# Nanobody designs against glutaredoxin

Target, glutaredoxin: MATSDRIRALVTDNEIVVFMKGVPAAPQCGFSAGVVKVLDAIGRPYVGVNVLDDPFLREGIKEYSDWPTLPQVYVRGEFIGGCDIVRDMYAAGELQALLAGQSA

Starting nanobody, numbered sequentially along the chain: QVQLQESGGGLVQAGGSLRLSCAASGSSISGLLMGWYRQAPGKQRELVAVILGGIINEADSVKGRFTISRDNAKNTVYLQMDSLRPEDTAVYYCNARDLRKGSSRYWGQGTQVTVSS

Computed backbone of the complex, before any changes:
């Protein structure tokens, strides 16, 4: 299975996925920790995927999203962004509105 | 940069319907976070509906009455407004946000919706 197919399965099979350095219980960079803080504040279940364990995944996610950095957050298959964008959306109420929404 | 132009507002009696349009230029709306906001006189601007990819939501106060949608070929987002009430009277604004560009937000000029009893 190609790395892009694995990424697609993860983001389509789970409501919220964060590709990050480390795991939610032990983030390994400040940007990954920042996303975890936001997602924990929202309180919905999410899947943290540690890219440090898989170099193919780490590089593959950058190509999949056309976004060069970690962390990367997906909601119902839609790429949202990294730490700064997720914090801005949370402050504006937009992330909460998207999470409460339904697939069209 | 994205430019947004709202249309479709007007005066309508309670119980009536309107469809608002938000035509975008400068960039494709596919992949953008699009939303409708409204602002009644003396009140803060409030979120009415959002769409990103296949995800949609409408605010609880309008759920079941308002529906957000888009047509990527026409580069346009719509707000179908049914069962209108006088409290829906406001200026309605379209908003676009390119999530890849951080906190950039683009607003239209707004379109007035007035619902008479």
């Amino acid at each position: 299975m190609a790395t892009s197919d694995r990424i697609r399965a993860l983001v389509t099979d789970n409501e919220i996925v964060v590709f990050m350095k480390g795991v939610p219980a032990a983030p390994q960079c400040g940007f990954s920790a920042g996303v975890v803080k936001v997602l924990d504040a929202i309180g919905r279940p999410y899947v943290g995927v540690n890219v440090l364990d898989d170099p193919f995944l780490r590089e593959g996610i950058k190509e999949y999203s056309d976004w060069p950095t970690l962390p990367q957050v997906y909601v119902r298959g839609e790429f949202i962004g990294g730490c700064d964008i997720v914090r801005d959306m949370y402050a504006a109420g937009e992330l909460q509105a998207l999470l409460a929404g339904q697939s069209a | 940069q994205v430019q947004l132009q709202e249309s479709g507002g007007g005066l309508v009696q309670a119980g009536g319907s309107l469809r608002l349009s938000c035509a975008a230029s400068g960039s494709s709306i596919s992949g953008l976070l699009m939303g409708w906001y409204r602002q009644a006189p003396g009140k803060q601007r409030e979120l009415v509906a959002v769409i990103l990819g296949g995800i949609i939501n409408e605010a609880d106060s309008v759920k079941g009455r308002f529906t957000i949608s888009r047509d990527n070929a026409k580069n346009t987002v719509y707000l179908q407004m049914d069962s209108l009430r006088p409290e829906d009277t406001a200026v309605y604004y379209c908003n676009a946000r390119d999530l890849r560009k951080g906190s950039s937000r683009y607003w239209g000029q707004g379109t007035q919706v007035t619902v008479s009893s």

Everything said here about structures and binding comes from computational prediction, not measurement.

## Design 1

Q: Binder R105, in CDR3, forms a salt bridge with E94 on a target helix. What does R105->K do?

A: The modelled interface improves, and this design becomes the parent sequence. Lysine keeps the bridge, while target M89 trades contact with binder L99 for binder R97. These small shifts do not clearly explain the gain.

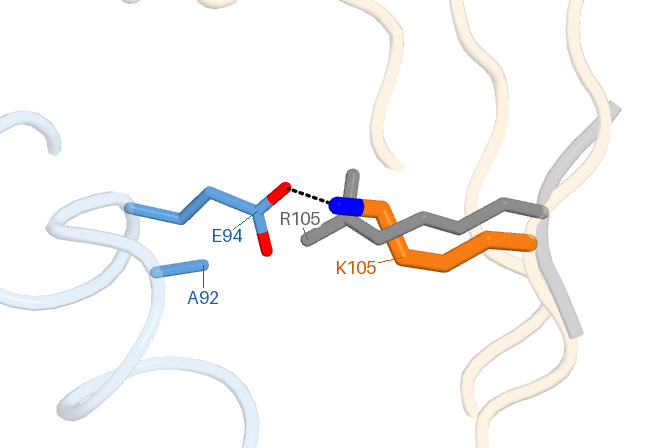
R105->K near target A92 and E94, with the old side chain gray, the new one orange and target residues blue. Only one of the repeated predictions is pictured each time, with dashes for its possible hydrogen bonds; the text goes by what most predictions agree on, which may be fewer bonds.

## Design 2

Q: Binder G53, in CDR2, only grazes target E78. How does G53->S fare?

A: It is far less likely to bind, by the model, and the parent sequence stays. No reliable bound arrangement emerges. Glycine may allow a loop shape that residues with side chains adopt less easily.

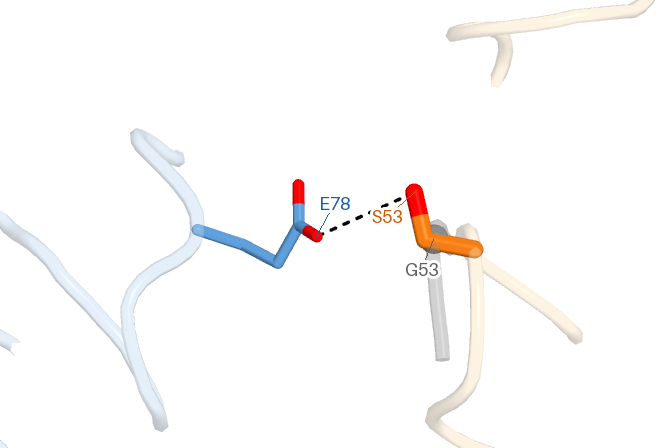
G53->S near target E78.

## Design 3

Q: In CDR2, the backbone of G54 hydrogen-bonds to target E78 and A104, while I55 rests against target V75, E78 and L98. What follows from G54->M with I55->L?

A: The score is about level, so neither replacement is kept. Methionine preserves the backbone bonds, which need no particular side chain. Leucine exchanges target L98 for R76, apparently a tolerable shift.

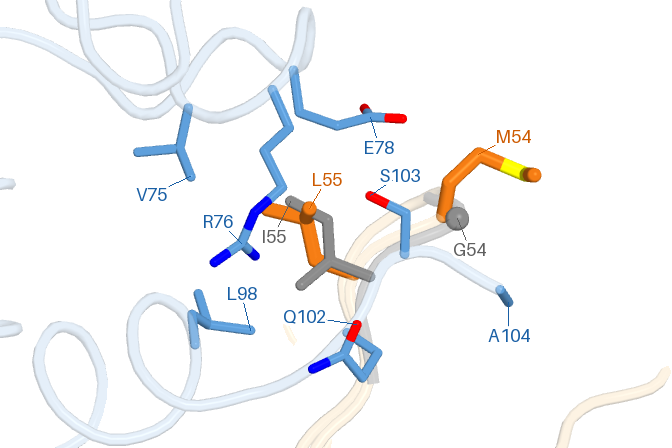
G54->M and I55->L with target V75, R76, E78, L98 and A104.

## Design 4

Q: Binder I56 in CDR2 bonds backbone to backbone with target Q102, and binder G102 in CDR3 has no lasting contact. What about I56->R with G102->R?

A: The pair is predicted to strengthen binding, and both enter the parent sequence. R56 retains the backbone bond, and R102 forms a salt bridge with target D84. Added positive charge may suit this acidic target, but neither replacement can be credited separately.

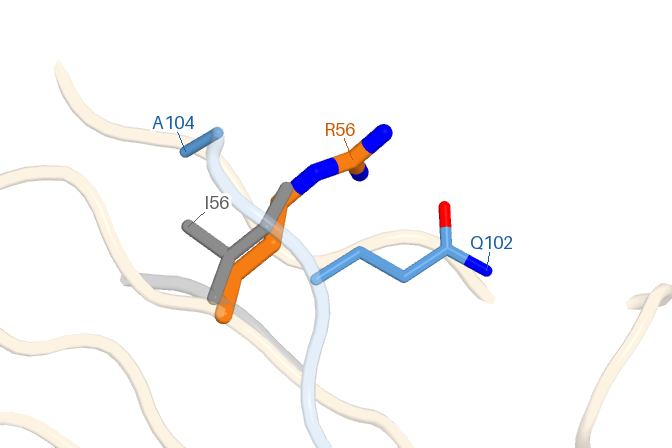
I56->R near target Q102 and A104.

## Design 5

Q: Binder G54 pairs with the backbone of target A104, and L99 in CDR3 lies against target I80 and I85. How do G54->N and L99->I perform together?

A: They outperform the parent sequence in silico and are carried forward. N54 hydrogen-bonds to target E78 through side chain and backbone, and I99 adds target F79 to its neighbors. Binder L52 also reaches target I80. Closer hydrophobic packing may contribute, though the two effects are not separated.

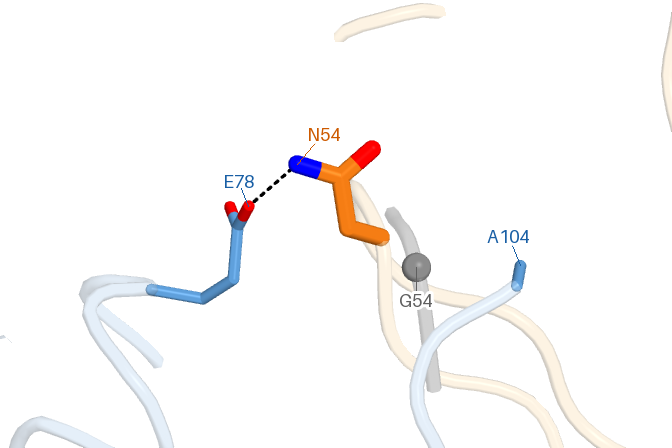
G54->N near target E78 and A104.

## Design 6

Q: Binder I55 nestles among target V75, E78, L98 and G101. What happens with I55->Y?

A: The modelled interface deteriorates sharply, and isoleucine stays. Tyrosine lies instead against target R76, Q102 and S103, hydrogen-bonding to the R76 backbone, and binder N54 loses its bonds to target E78. The ring is probably too bulky for the hydrophobic niche.

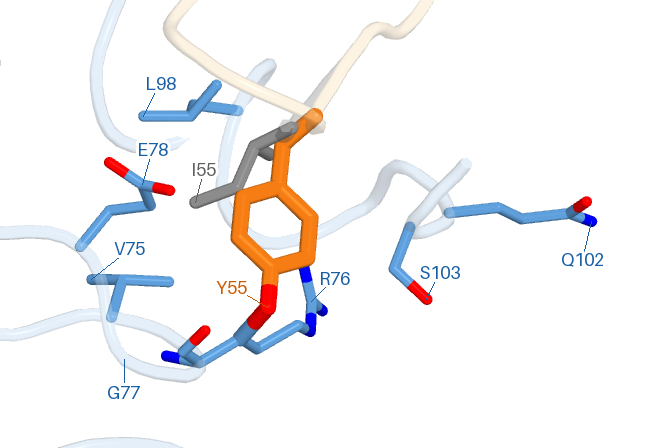
I55->Y with target V75, R76, E78, L98, Q102 and S103.

## Design 7

Q: Binder L52 in CDR2 touches target I80 and L98, while binder D98 in CDR3 only brushes target I85. What comes of L52->I with D98->Y?

A: Predicted binding is essentially unchanged, as is the parent sequence. I52 keeps the same hydrophobic partners, and the tyrosine remains peripheral. Hydrogen bonds gained and lost elsewhere may roughly cancel.

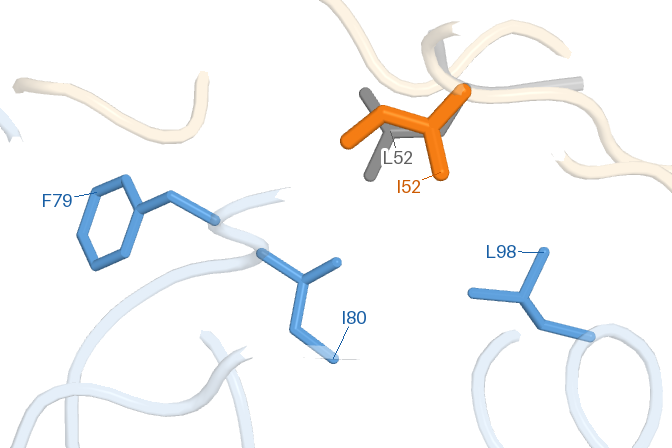
L52->I with target F79, I80 and L98.

## Design 8

Q: Binder L33, in CDR1, covers target M89, E94 and L98, and binder I99 meets target F79, I80 and I85. What is the effect of L33->G with I99->V?

A: This design is inferior by the score and is set aside. Valine keeps the same partners, but glycine makes no stable contact. Uncovering the hydrophobic patch at M89 and L98 is the likelier cost, although the smaller valine could contribute.

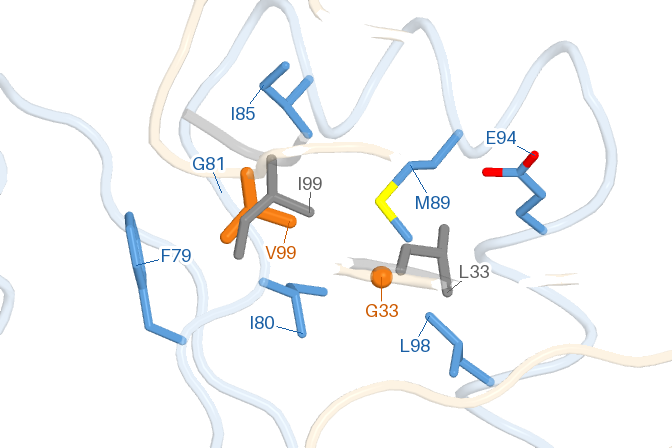
L33->G and I99->V with target F79, I80, I85, M89, E94 and L98.

## Design 9

Q: Binder R97, in CDR3, lies along target D88 and M89 and forms a salt bridge with target E94. How does R97->I do?

A: It is predicted to weaken binding greatly, so arginine remains. Isoleucine makes only glancing contact with E94. A short, uncharged side chain presumably can neither span these helical residues nor complement their acidity.

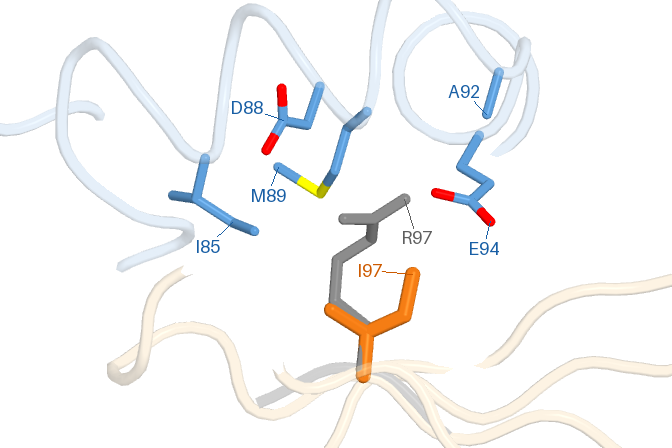
R97->I with target D88, M89 and E94.

## Design 10

Q: Binder N54 hydrogen-bonds to target E78 and A104, and binder R56 bonds to the target Q102 backbone and touches A104. What if N54->G and R56->I restore the starting residues?

A: The result roughly ties with the parent sequence, which is retained. G54 only skims the target, and I56 keeps just the A104 contact. The lost bonds seem dispensable, suggesting that the earlier gains owed more to the accompanying CDR3 replacements.

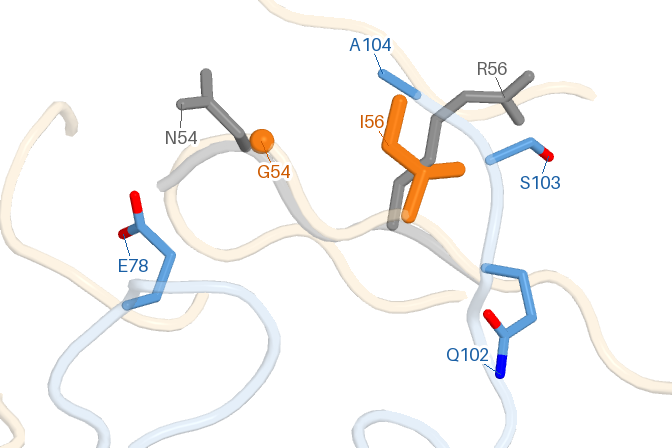
N54->G and R56->I with target E78, Q102, S103 and A104.

## Design 11

Q: Binder I99 sits against target F79, I80 and I85. What does I99->P bring?

A: It underperforms in silico and is dropped. Proline still meets F79 and I80 but misses I85, and binder L52 loses target I80. Its short ring probably fills this hydrophobic site less well and may constrain the loop.

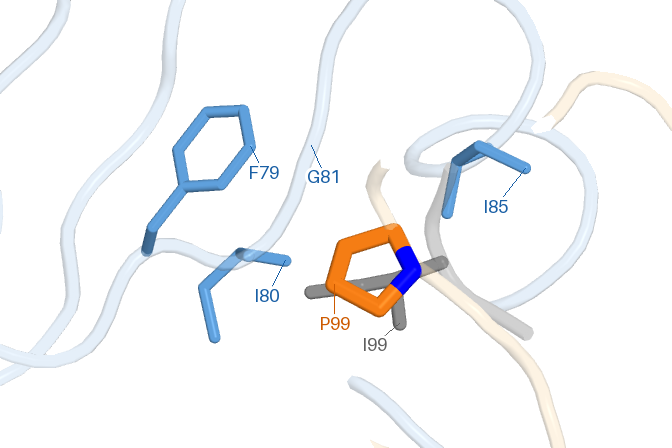
I99->P with target F79, I80 and I85.

## Design 12

Q: Binder R97 contacts target D88 and M89 and pairs with the charge of E94. How does the polar replacement R97->T compare?

A: Binding is less likely, by the model, and the parent sequence stands. Threonine makes no persistent contact. As with isoleucine, the missing length and positive charge are the probable cause.

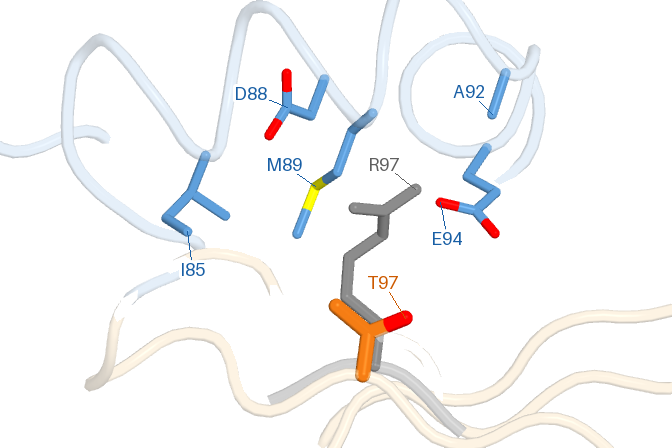
R97->T with target D88, M89 and E94.

## Design 13

Q: Binder N54 hydrogen-bonds to target E78 and the A104 backbone. What results from N54->P?

A: The modelled interface holds about steady, and asparagine is kept. Proline leans against E78 without hydrogen-bonding to it and preserves the A104 bond. This again suggests that the bonds to E78 are optional.

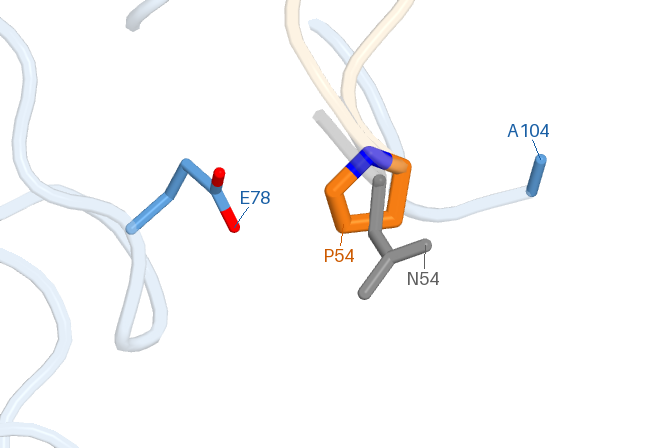
N54->P near target E78 and A104.

## Design 14

Q: Binder R56 contacts target Q102 and A104, and binder K105 forms a salt bridge with target E94. What do R56->G and K105->V do together?

A: Little changes by the score, and neither is adopted. Both positions lose their regular contacts, while binder N57 gains a hydrogen bond to the target A100 backbone. Binder R97 still pairs with E94, which may make the lysine's bridge expendable.

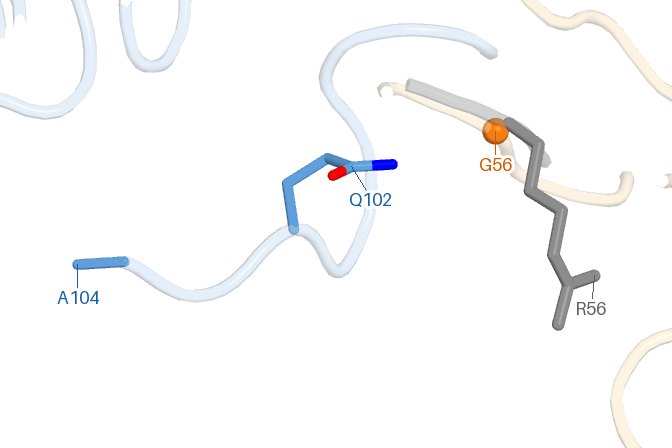
R56->G near target Q102 and A104.

## Design 15

Q: In CDR2, L52 touches target I80 and L98, while N57 hydrogen-bonds to the target A97 backbone and touches G101. How do L52->F and N57->S fare?

A: This design is superior by the score and becomes the parent sequence. F52 lies against target E78 and I80, and S57 keeps the hydrogen bond while settling against A97. Binder I51 also reaches target A104. The larger ring and smaller serine may seat the loop better, but their contributions cannot be separated.

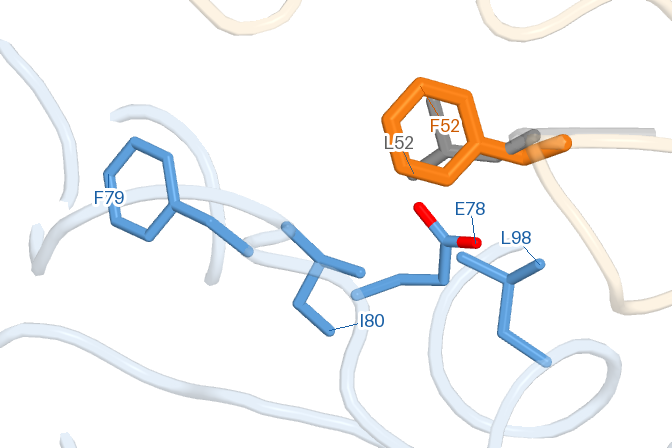
L52->F with target E78, F79, I80 and L98.

## Design 16

Q: Binder L33 meets target M89, E94 and L98, and binder R56 lies along target Q102 and A104. What follows from L33->F with R56->T?

A: The pair is predicted to weaken binding and is discarded. F33 keeps the same partners and T56 only the Q102 backbone bond, while binder V50 and I51 lose target L98 and A104, respectively. Since position 56 tolerated other residues, crowding by the ring is the more plausible cause.

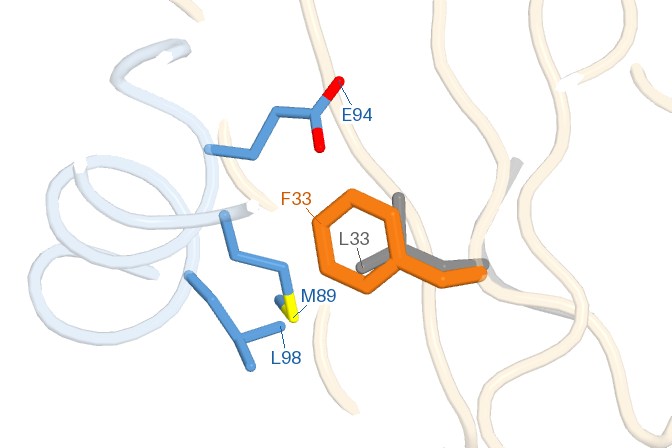
L33->F with target M89, E94 and L98.

## Design 17

Q: Binder G53 lightly touches target E78 and A104, and binder N54 hydrogen-bonds to target R76, E78 and A104. What happens with G53->L and N54->K?

A: The modelled interface deteriorates, so the parent sequence is unchanged. L53 contacts E78 as binder F52 loses it, and K54 keeps only the A104 backbone bond. Given the serine result and the tolerance of position 54, losing glycine is the likelier problem.

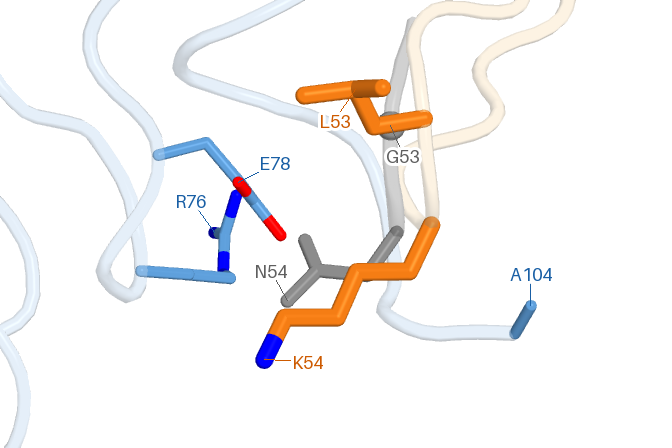
G53->L and N54->K with target R76, E78 and A104.

## Design 18

Q: Binder R102 forms salt bridges with target D84 and D88. What is the effect of R102->I?

A: It performs comparably in silico, and arginine is retained. Isoleucine merely grazes target D84 and I85. The bridges apparently add little, perhaps because water competes for these charges.

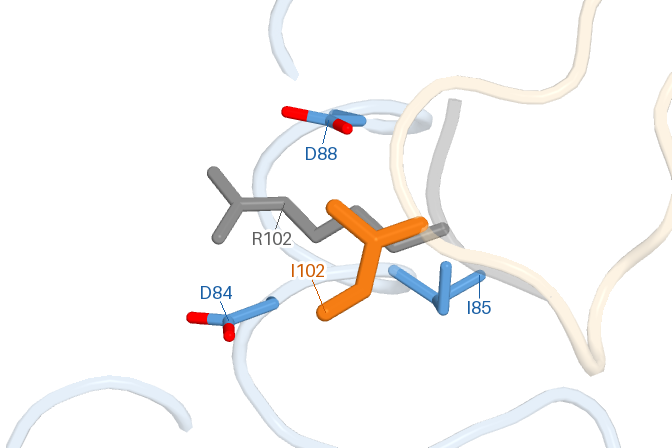
R102->I with target D84, I85 and D88.

## Design 19

Q: Binder I55 contacts target V75, R76, E78, L98 and G101. Binder R100, in CDR3, hydrogen-bonds to the backbone of target S65 and D66 and rests against W67 and F79. What about I55->L with R100->L?

A: The design is much less likely to bind, by the model, and is not kept. L55 loses target L98 and G101, while L100 retains only W67. Because I55->L was tolerated in Design 3, losing arginine's reach and hydrogen bonds is the stronger suspect, though neither replacement was tried alone.

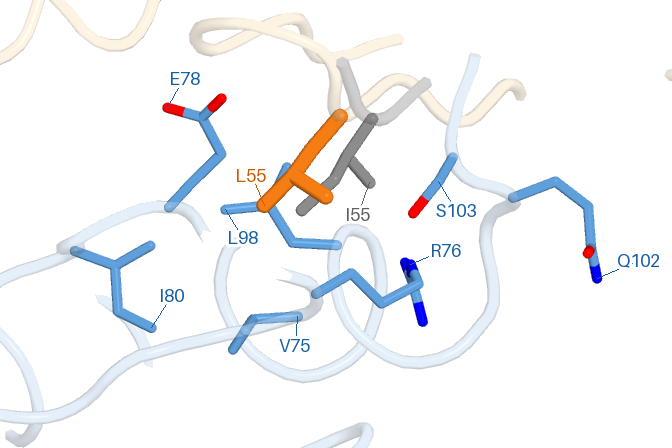
I55->L with target V75, R76, E78 and L98.

## What this target wants

The best overall is Design 15, which carries L52->F, G54->N, I56->R, N57->S, L99->I, G102->R and R105->K. It is far superior to the start by the score, with a confidently predicted interface.

Its sequence: QVQLQESGGGLVQAGGSLRLSCAASGSSISGLLMGWYRQAPGKQRELVAVIFGNIRSEADSVKGRFTISRDNAKNTVYLQMDSLRPEDTAVYYCNARDIRKRSSKYWGQGTQVTVSS

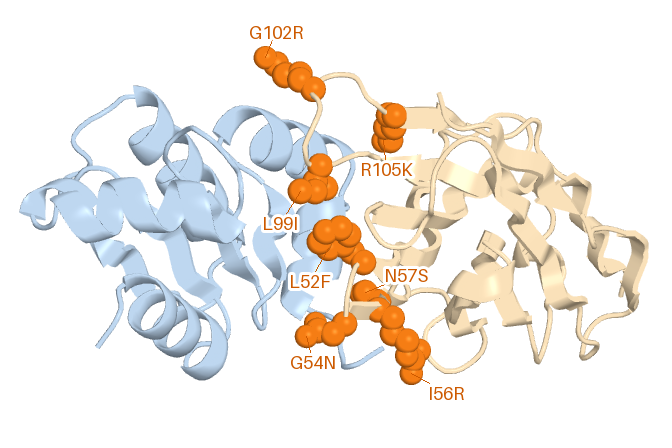
The final complex, with the target pale blue, the binder pale orange and side chains that differ from the start as orange spheres.

The predictions favor a hydrophobic center flanked by long, positive side chains. Binder R97, spanning target D88, M89 and E94, has the clearest support. Binder R100 also appears important, reaching the target S65 and D66 backbone and the rings of W67 and F79.

In the center, they favor medium aliphatic residues: binder L33 over target M89 and L98, I55 by target V75 and L98, and I99 against target F79, I80 and I85. Binder F52 with S57 suits CDR2, alongside glycine at 53. Binder positions 54, 56, 102 and 105 are more forgiving, even where they form hydrogen bonds or salt bridges.

The models argue against short, uncharged residues at binder position 97, tyrosine at 55, proline at 99 and replacing G53. On evidence from paired replacements, they also disfavor glycine or phenylalanine at 33 and leucine at 100.